The starting design was a 69-residue minibinder that lay with its third helix along a largely helical, hydrophobic face of its target, a tail assembly chaperone. Nothing was measured in the lab: the structures and the effect of every replacement were computed predictions.

Target sequence: MASFSLDDIRAAAERKYGSTDIEFGGETVRLLNPLRLSKARRDELLAIQDQLGKDEADQAAVMAEAIRCVAESAGAAEKLLKEVGDDLAILAEIFGHYGSSTQAGEASASQG

Starting binder sequence: DNSGEAKESRKKFKKLMKELKKAFRKALERGDPNPDFDFEEVRKLPGEYAAQIALQYFFYFVKLQLKFN

Predicted starting complex, target first:
Amino acid sequence: MASFSLDDIRAAAERKYGSTDIEFGGETVRLLNPLRLSKARRDELLAIQDQLGKDEADQAAVMAEAIRCVAESAGAAEKLLKEVGDDLAILAEIFGHYGSSTQAGEASASQG
Amino acid sequence: DNSGEAKESRKKFKKLMKELKKAFRKALERGDPNPDFDFEEVRKLPGEYAAQIALQYFFYFVKLQLKFN
């Protein structure tokens, strides 16, 4: 029977559930696949989702909080969010790309 | 000056939001981690509408991934 090292298992997970990488100004912000998030971060996303249903919700602020939750590095995320500001069109593209990039990684790993 | 364009954008937004909710419901029924939703039409909306759909899409997508992955 073949066995795999923990490093081999980690590499397989990274191939299937890879991050979405956003590059700007020599920086790279890695947005983690939902399956790579800690339980605490997943719970935080649910709490942020509850904010969306309120009339006074600030969309840019909610989107920024969601990006912080999925970002590997808080410092890199803050730099990205400072650059983007409240540009809702750019924020929307980040989420669209996150979804499509995540799905592409899953499909690629399945066809091997 | 063009309230017709504003009405058209709002109609597109409502239609796309309905399509997103439907895609999410169908994905739930099928146990599919990936909703069948085309983001290309979202990109044609004004940023405020695009952001609302993108944010809802993000949360639906995360939920499906965690539930059915």

At the centre, binder L55, F58 and F59 sat against a patch that included target L45, L52, M63 and F95. Binder A51 and A54 lay near target L88 and A92, while the far end of the helix reached target P34 and L35. From the second helix, binder R43 formed a salt bridge with target E93.

The first step was E48K/Q52K, under which predicted binding to the target was worse. Early in the third helix, binder E48 had rested on target L88 and binder Q52 on target Q59. With lysines at both, the binder could not be placed reliably. The shift toward positive charge may have mattered, but neither replacement could be blamed alone.

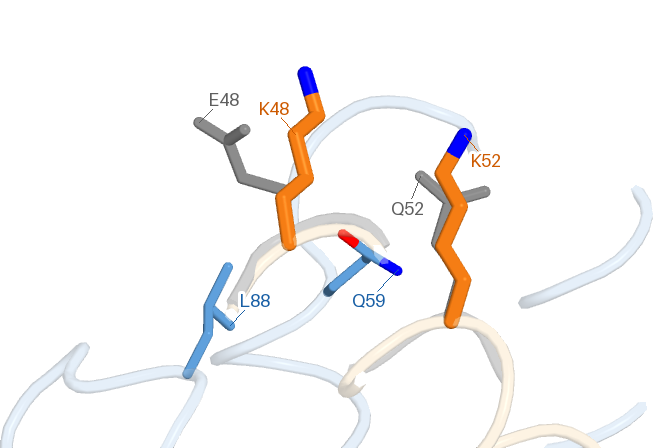
E48K/Q52K beside target Q59 and L88, with old side chains in gray, new ones in orange and target residues in blue. Each close-up shows one of several predicted models, with close polar atoms joined by dashes; the text follows the consensus of the predictions, so the two can differ.

Carrying N34Y, the design was predicted to bind more weakly than the running best, still the starting sequence. This loop asparagine had touched target Q103 and hydrogen bonded to target E106. Tyrosine holds its polar group much farther out and might not preserve that bond, though the variant's pose was too uncertain to tell.

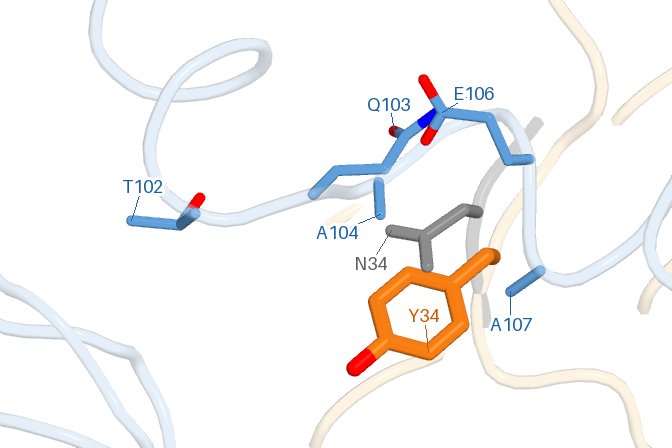
N34Y with target T102, Q103, A104, E106 and A107.

Following L55F, modelled affinity decreased against the running best. Binder L55 had nestled among target L52, V62, M63 and F95, and no dependable pose emerged with phenylalanine. Both side chains are hydrophobic, so the likelier difficulty was fitting a rigid ring into that space.

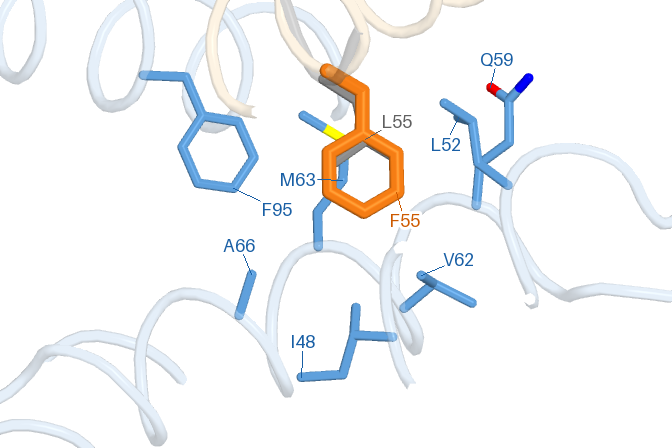
L55F among target residues including L52, V62, M63 and F95.

The next variant, P35L, matched the running best in predicted affinity and was set aside. The loop proline had only grazed target Q103, whereas leucine made a backbone hydrogen bond to it. Replacing proline frees an amide but also loosens a loop, and the effects may have cancelled.

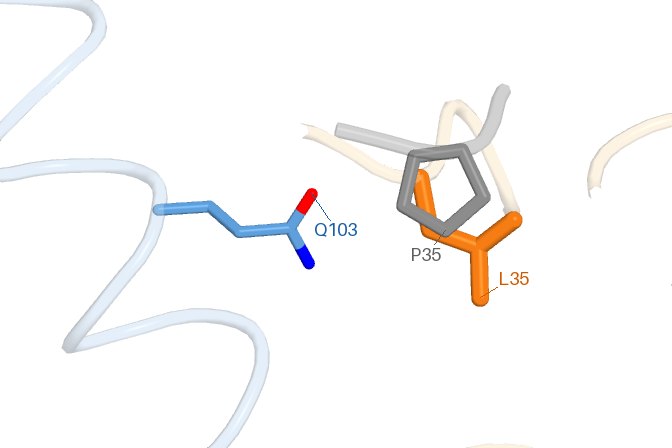
P35L next to target Q103.

Under Q56K/Q65L, computed binding was far worse. On the third helix, binder Q56 had brushed target Q49 and L52, and binder Q65 had leaned on target P34. The variant had no trustworthy placement, and those modest contacts did not explain so large a loss.

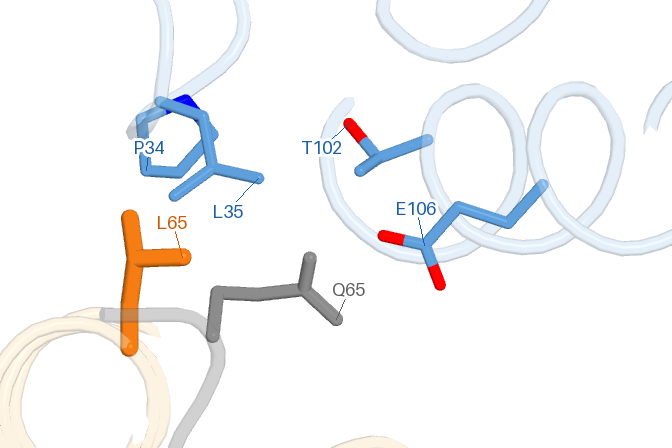
Q65L laid onto the earlier design's pose, near target P34, L35, T102 and E106.

With N34H/A54Q/F58I/N69D, the binder was expected to be far weaker than the running best, and its position became uncertain. Binder F58 had reached target L45, A66, V70, F95 and Y98, and binder A54 had fitted against target A92 and F95. Shrinking the ring while enlarging the alanine could have left a hollow beside a clash. However, the loop asparagines, which had contacted target E106 and L35, changed too, so the cause remained open.

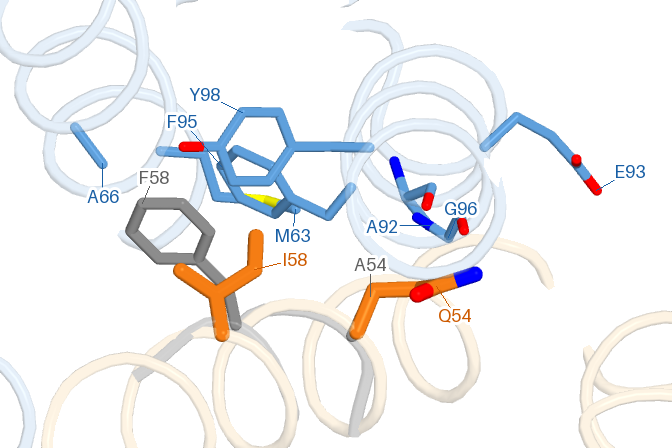
F58I and A54Q laid onto the earlier design's pose, with target residues including A66, A92, F95 and Y98.

After G47A, predicted affinity was maintained, and the running best stood. At the start of the third helix, the added methyl turned a glancing approach to target L88 and A89 into proper packing. Binder Y57 gained contact with target G96 and binder F61 with target P34, while binder A54 lost target F95, apparently an even trade.

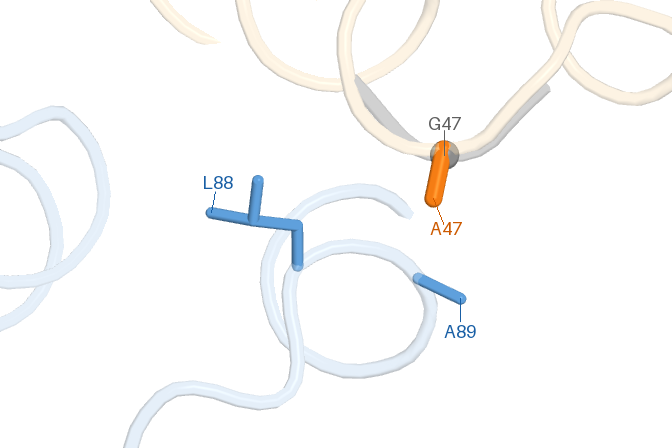
G47A beside target L88 and A89.

Variant F39L/A51V/F61L/N69E had greatly decreased modelled affinity relative to the running best, and no settled pose. It removed the aromatic rings lying over target G96 and G99, put a branched side chain where alanine had met target M63 and L88, and brought a charge near target L35. Any of these could have disturbed the fit.

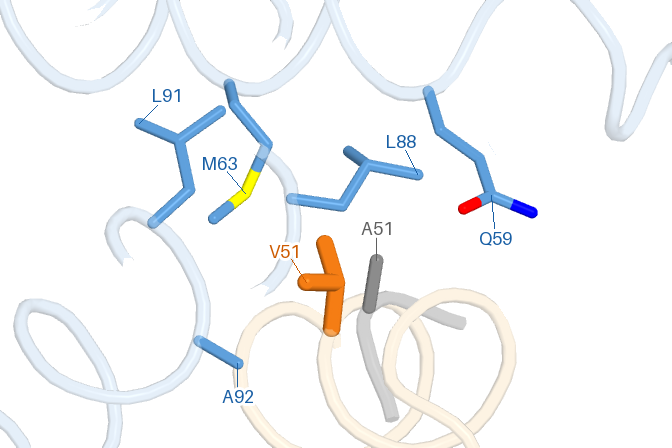
A51V with target Q59, M63, L88, L91 and A92.

Under Q52T, predicted binding was essentially unaffected, and the replacement was not kept. Glutamine had lain against target Q59, and the shorter threonine hydrogen bonded to it instead. This polar edge seemed to accept either arrangement.

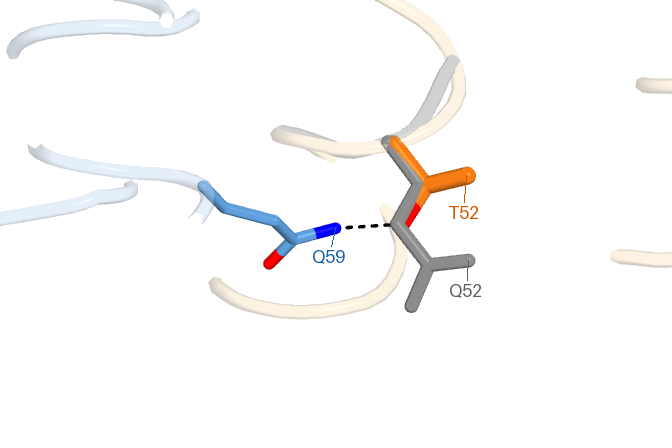
Q52T next to target Q59.

Carrying P35L/K44E/G47A/Q52K, the design was predicted to be a stronger binder and became the running best. Binder L35 again made its backbone bond to target Q103, binder A47 covered target L88 and A89, and binder K52 lay against target Q59. Binder position 44 had no lasting contact before or after. Elsewhere, binder Y57 gained a hydrogen bond to the backbone of target S100, and binder A54 lost target F95.

P35L and G47A had each been neutral alone, so small effects may have added up, or the charge changes may have helped. Lysine at binder position 52, part of the first step's loss, was evidently acceptable in this company.

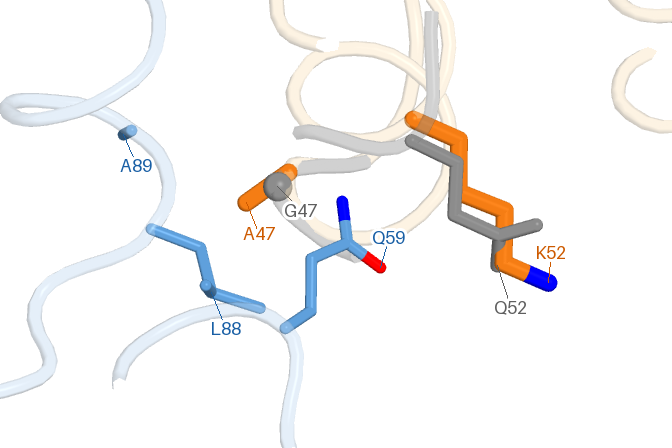
G47A and Q52K with target Q59, L88 and A89.

Following F61G, computed affinity increased over that running best, and the glycine was carried forward. The phenylalanine had spread across target Y98, G99, T102 and Q103, while glycine made no persistent contact. Losing packing and putting glycine in a helix would usually be costly. Binder Y57 gained a further hydrogen bond to target S100, however, suggesting that the ring had hindered a better fit nearby.

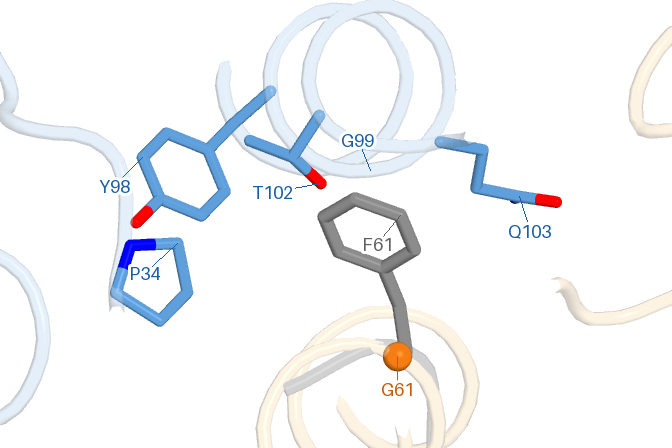
F61G with target P34, Y98, G99, T102 and Q103.

Variant L55V/Q56H showed increased predicted affinity and took over as the running best. Valine kept leucine's contacts with target L52, M63 and F95 but no longer reached target V62. Histidine gave up glutamine's faint touch on target Q49, and binder A51 and K52 stopped packing against target Q59. These losses did not explain the gain. A preference for a compact hydrophobe at binder position 55 would agree with L55F, but the histidine could also have contributed.

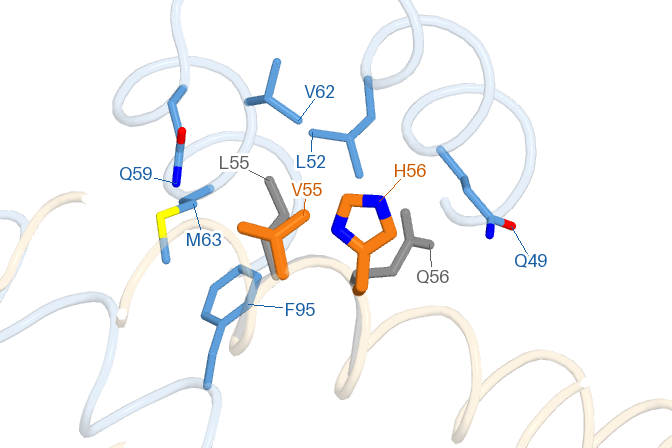
L55V/Q56H with target Q49, L52, Q59, V62, M63 and F95.

Under E41G, modelled binding was far worse, and the binder had no reliable placement. Binder E41 had made no sustained target contact, so the interface offered no direct explanation. Glycine may have destabilized the second helix, which presented binder F39 and R43 to the target.

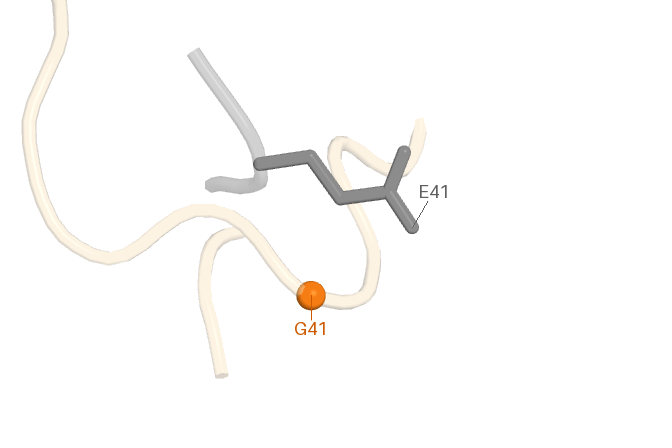
E41G laid onto the earlier design's pose, with no target residue close enough to be drawn.

With A50F/Y57Q/K63Y/Q65N, the binder was expected to be far weaker than the running best. Binder Y57 had lain over target G96 and G99 and hydrogen bonded to target S100, a dual role that glutamine would struggle to fill. Binder A50 and K63, in light contact with target A92 and Q49 respectively, became bulky aromatics, and binder Q65, bonded to the backbone of target T102, was shortened. The new pose was unresolved, and the individual effects could not be separated.

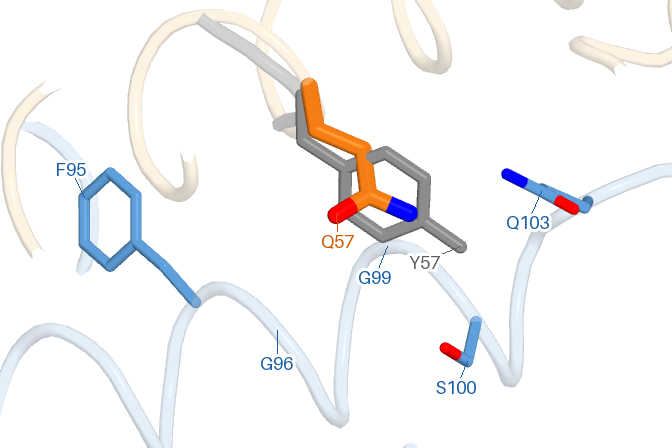
Y57Q with target F95, G96, G99, S100 and Q103.

When N34Y was tried again, on the current running best, predicted affinity decreased. Here the asparagine had touched target A104 and hydrogen bonded to its backbone, whereas tyrosine simply rested against target Q103. In both backgrounds asparagine had supplied a hydrogen bond, which suggested that this loop site suited a short polar side chain.

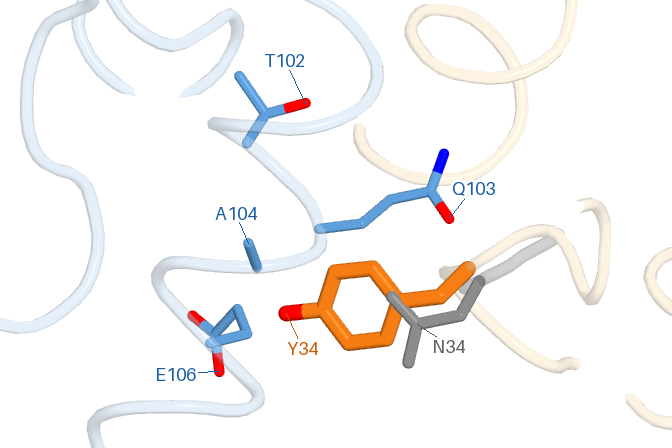
N34Y with target T102, Q103, A104 and E106.

Variant A54Y fell far below the running best in computed affinity and could not be positioned with any certainty. The alanine had faced target A92 at close range. There was probably no room for a tyrosine where the two helices approached so closely.

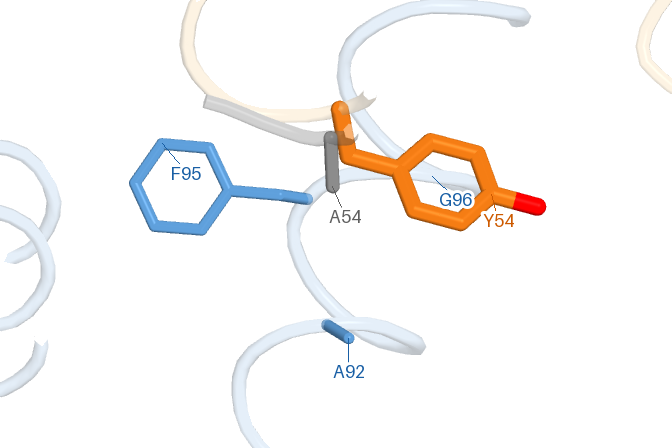
A54Y beside target A92, F95 and G96.

Under G61V, predicted binding was better, and this design became the running best. Glycine had scarcely reached target Q103, while valine settled against target G99, T102 and Q103. Binder Y57 picked up a bond to the backbone of target S100, and binder Q65 packed against target T102. Since glycine had beaten phenylalanine and valine now beat glycine, the site seemed to reward packing from a side chain small enough to avoid crowding.

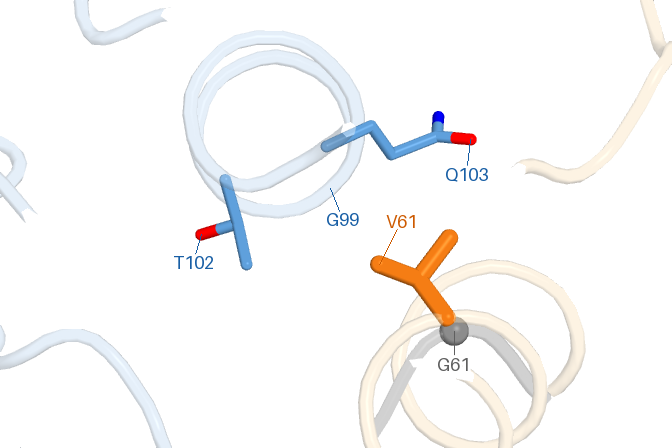
G61V with target G99, T102 and Q103.

Carrying V55E/F58I/Y60F/K63V, the binder was predicted to be far weaker than the running best. Glutamate brought a charge against hydrophobic target L52 and M63, reaching target Q59 but losing F95. Isoleucine held target F95 and Y98 but fell short of L45 and A66. Binder K63 had by now been lying on target L46 and hydrogen bonding to target Q49, and valine only skimmed them. Binder F60 grazed target Q49, binder A54 regained target F95, and binder A51 lost its backbone bond to target Q59. A poorer hydrophobic core was a plausible cause, though no replacement was isolated.

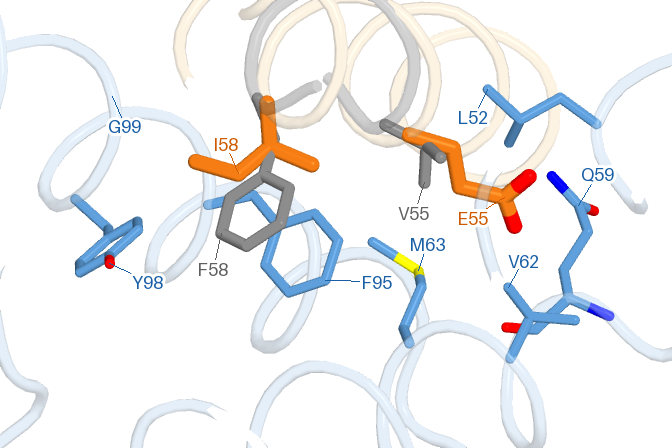
V55E and F58I with target residues including L52, Q59, M63, F95 and Y98.

The best design overall was therefore the one produced by G61V. It differed from the start by P35L/K44E/G47A/Q52K/L55V/Q56H/F61V, and its predicted binding was far better, with a confidently modelled interface.

Final binder sequence: DNSGEAKESRKKFKKLMKELKKAFRKALERGDPNLDFDFEEVRELPAEYAAKIAVHYFFYVVKLQLKFN

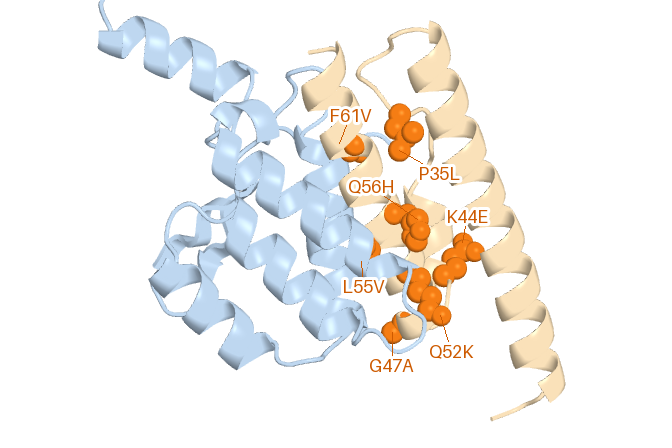
The whole final complex, with the target in pale blue, the binder in pale orange and side chains that differ from the start as orange spheres.

For this target, the predictions favored a helix with a hydrophobic centre and carefully sized neighbours. Binder F58 and F59 supplied aromatic bulk, together spanning target L45, I48, L52, A66, F95 and Y98, although F59 was never varied and F58 changed only alongside other residues. Compact hydrophobes suited binder positions 55 and 61, and alanines at 47, 51 and 54 lay close to the target helix bearing L88 and A92. Binder V62 and L66 covered target P34, and binder F39 lay over target G96.

Around that core, the favored design had polar links from binder Y57 to target S100 and Q103, binder R43 to target E93, and binder K63 to target Q49, and it kept asparagine at binder position 34. The predictions argued against large aromatics at binder positions 34, 54, 55 and 61, against glycine at 41 in the supporting helix and, less certainly, against a charge at 55 or a smaller side chain at 58.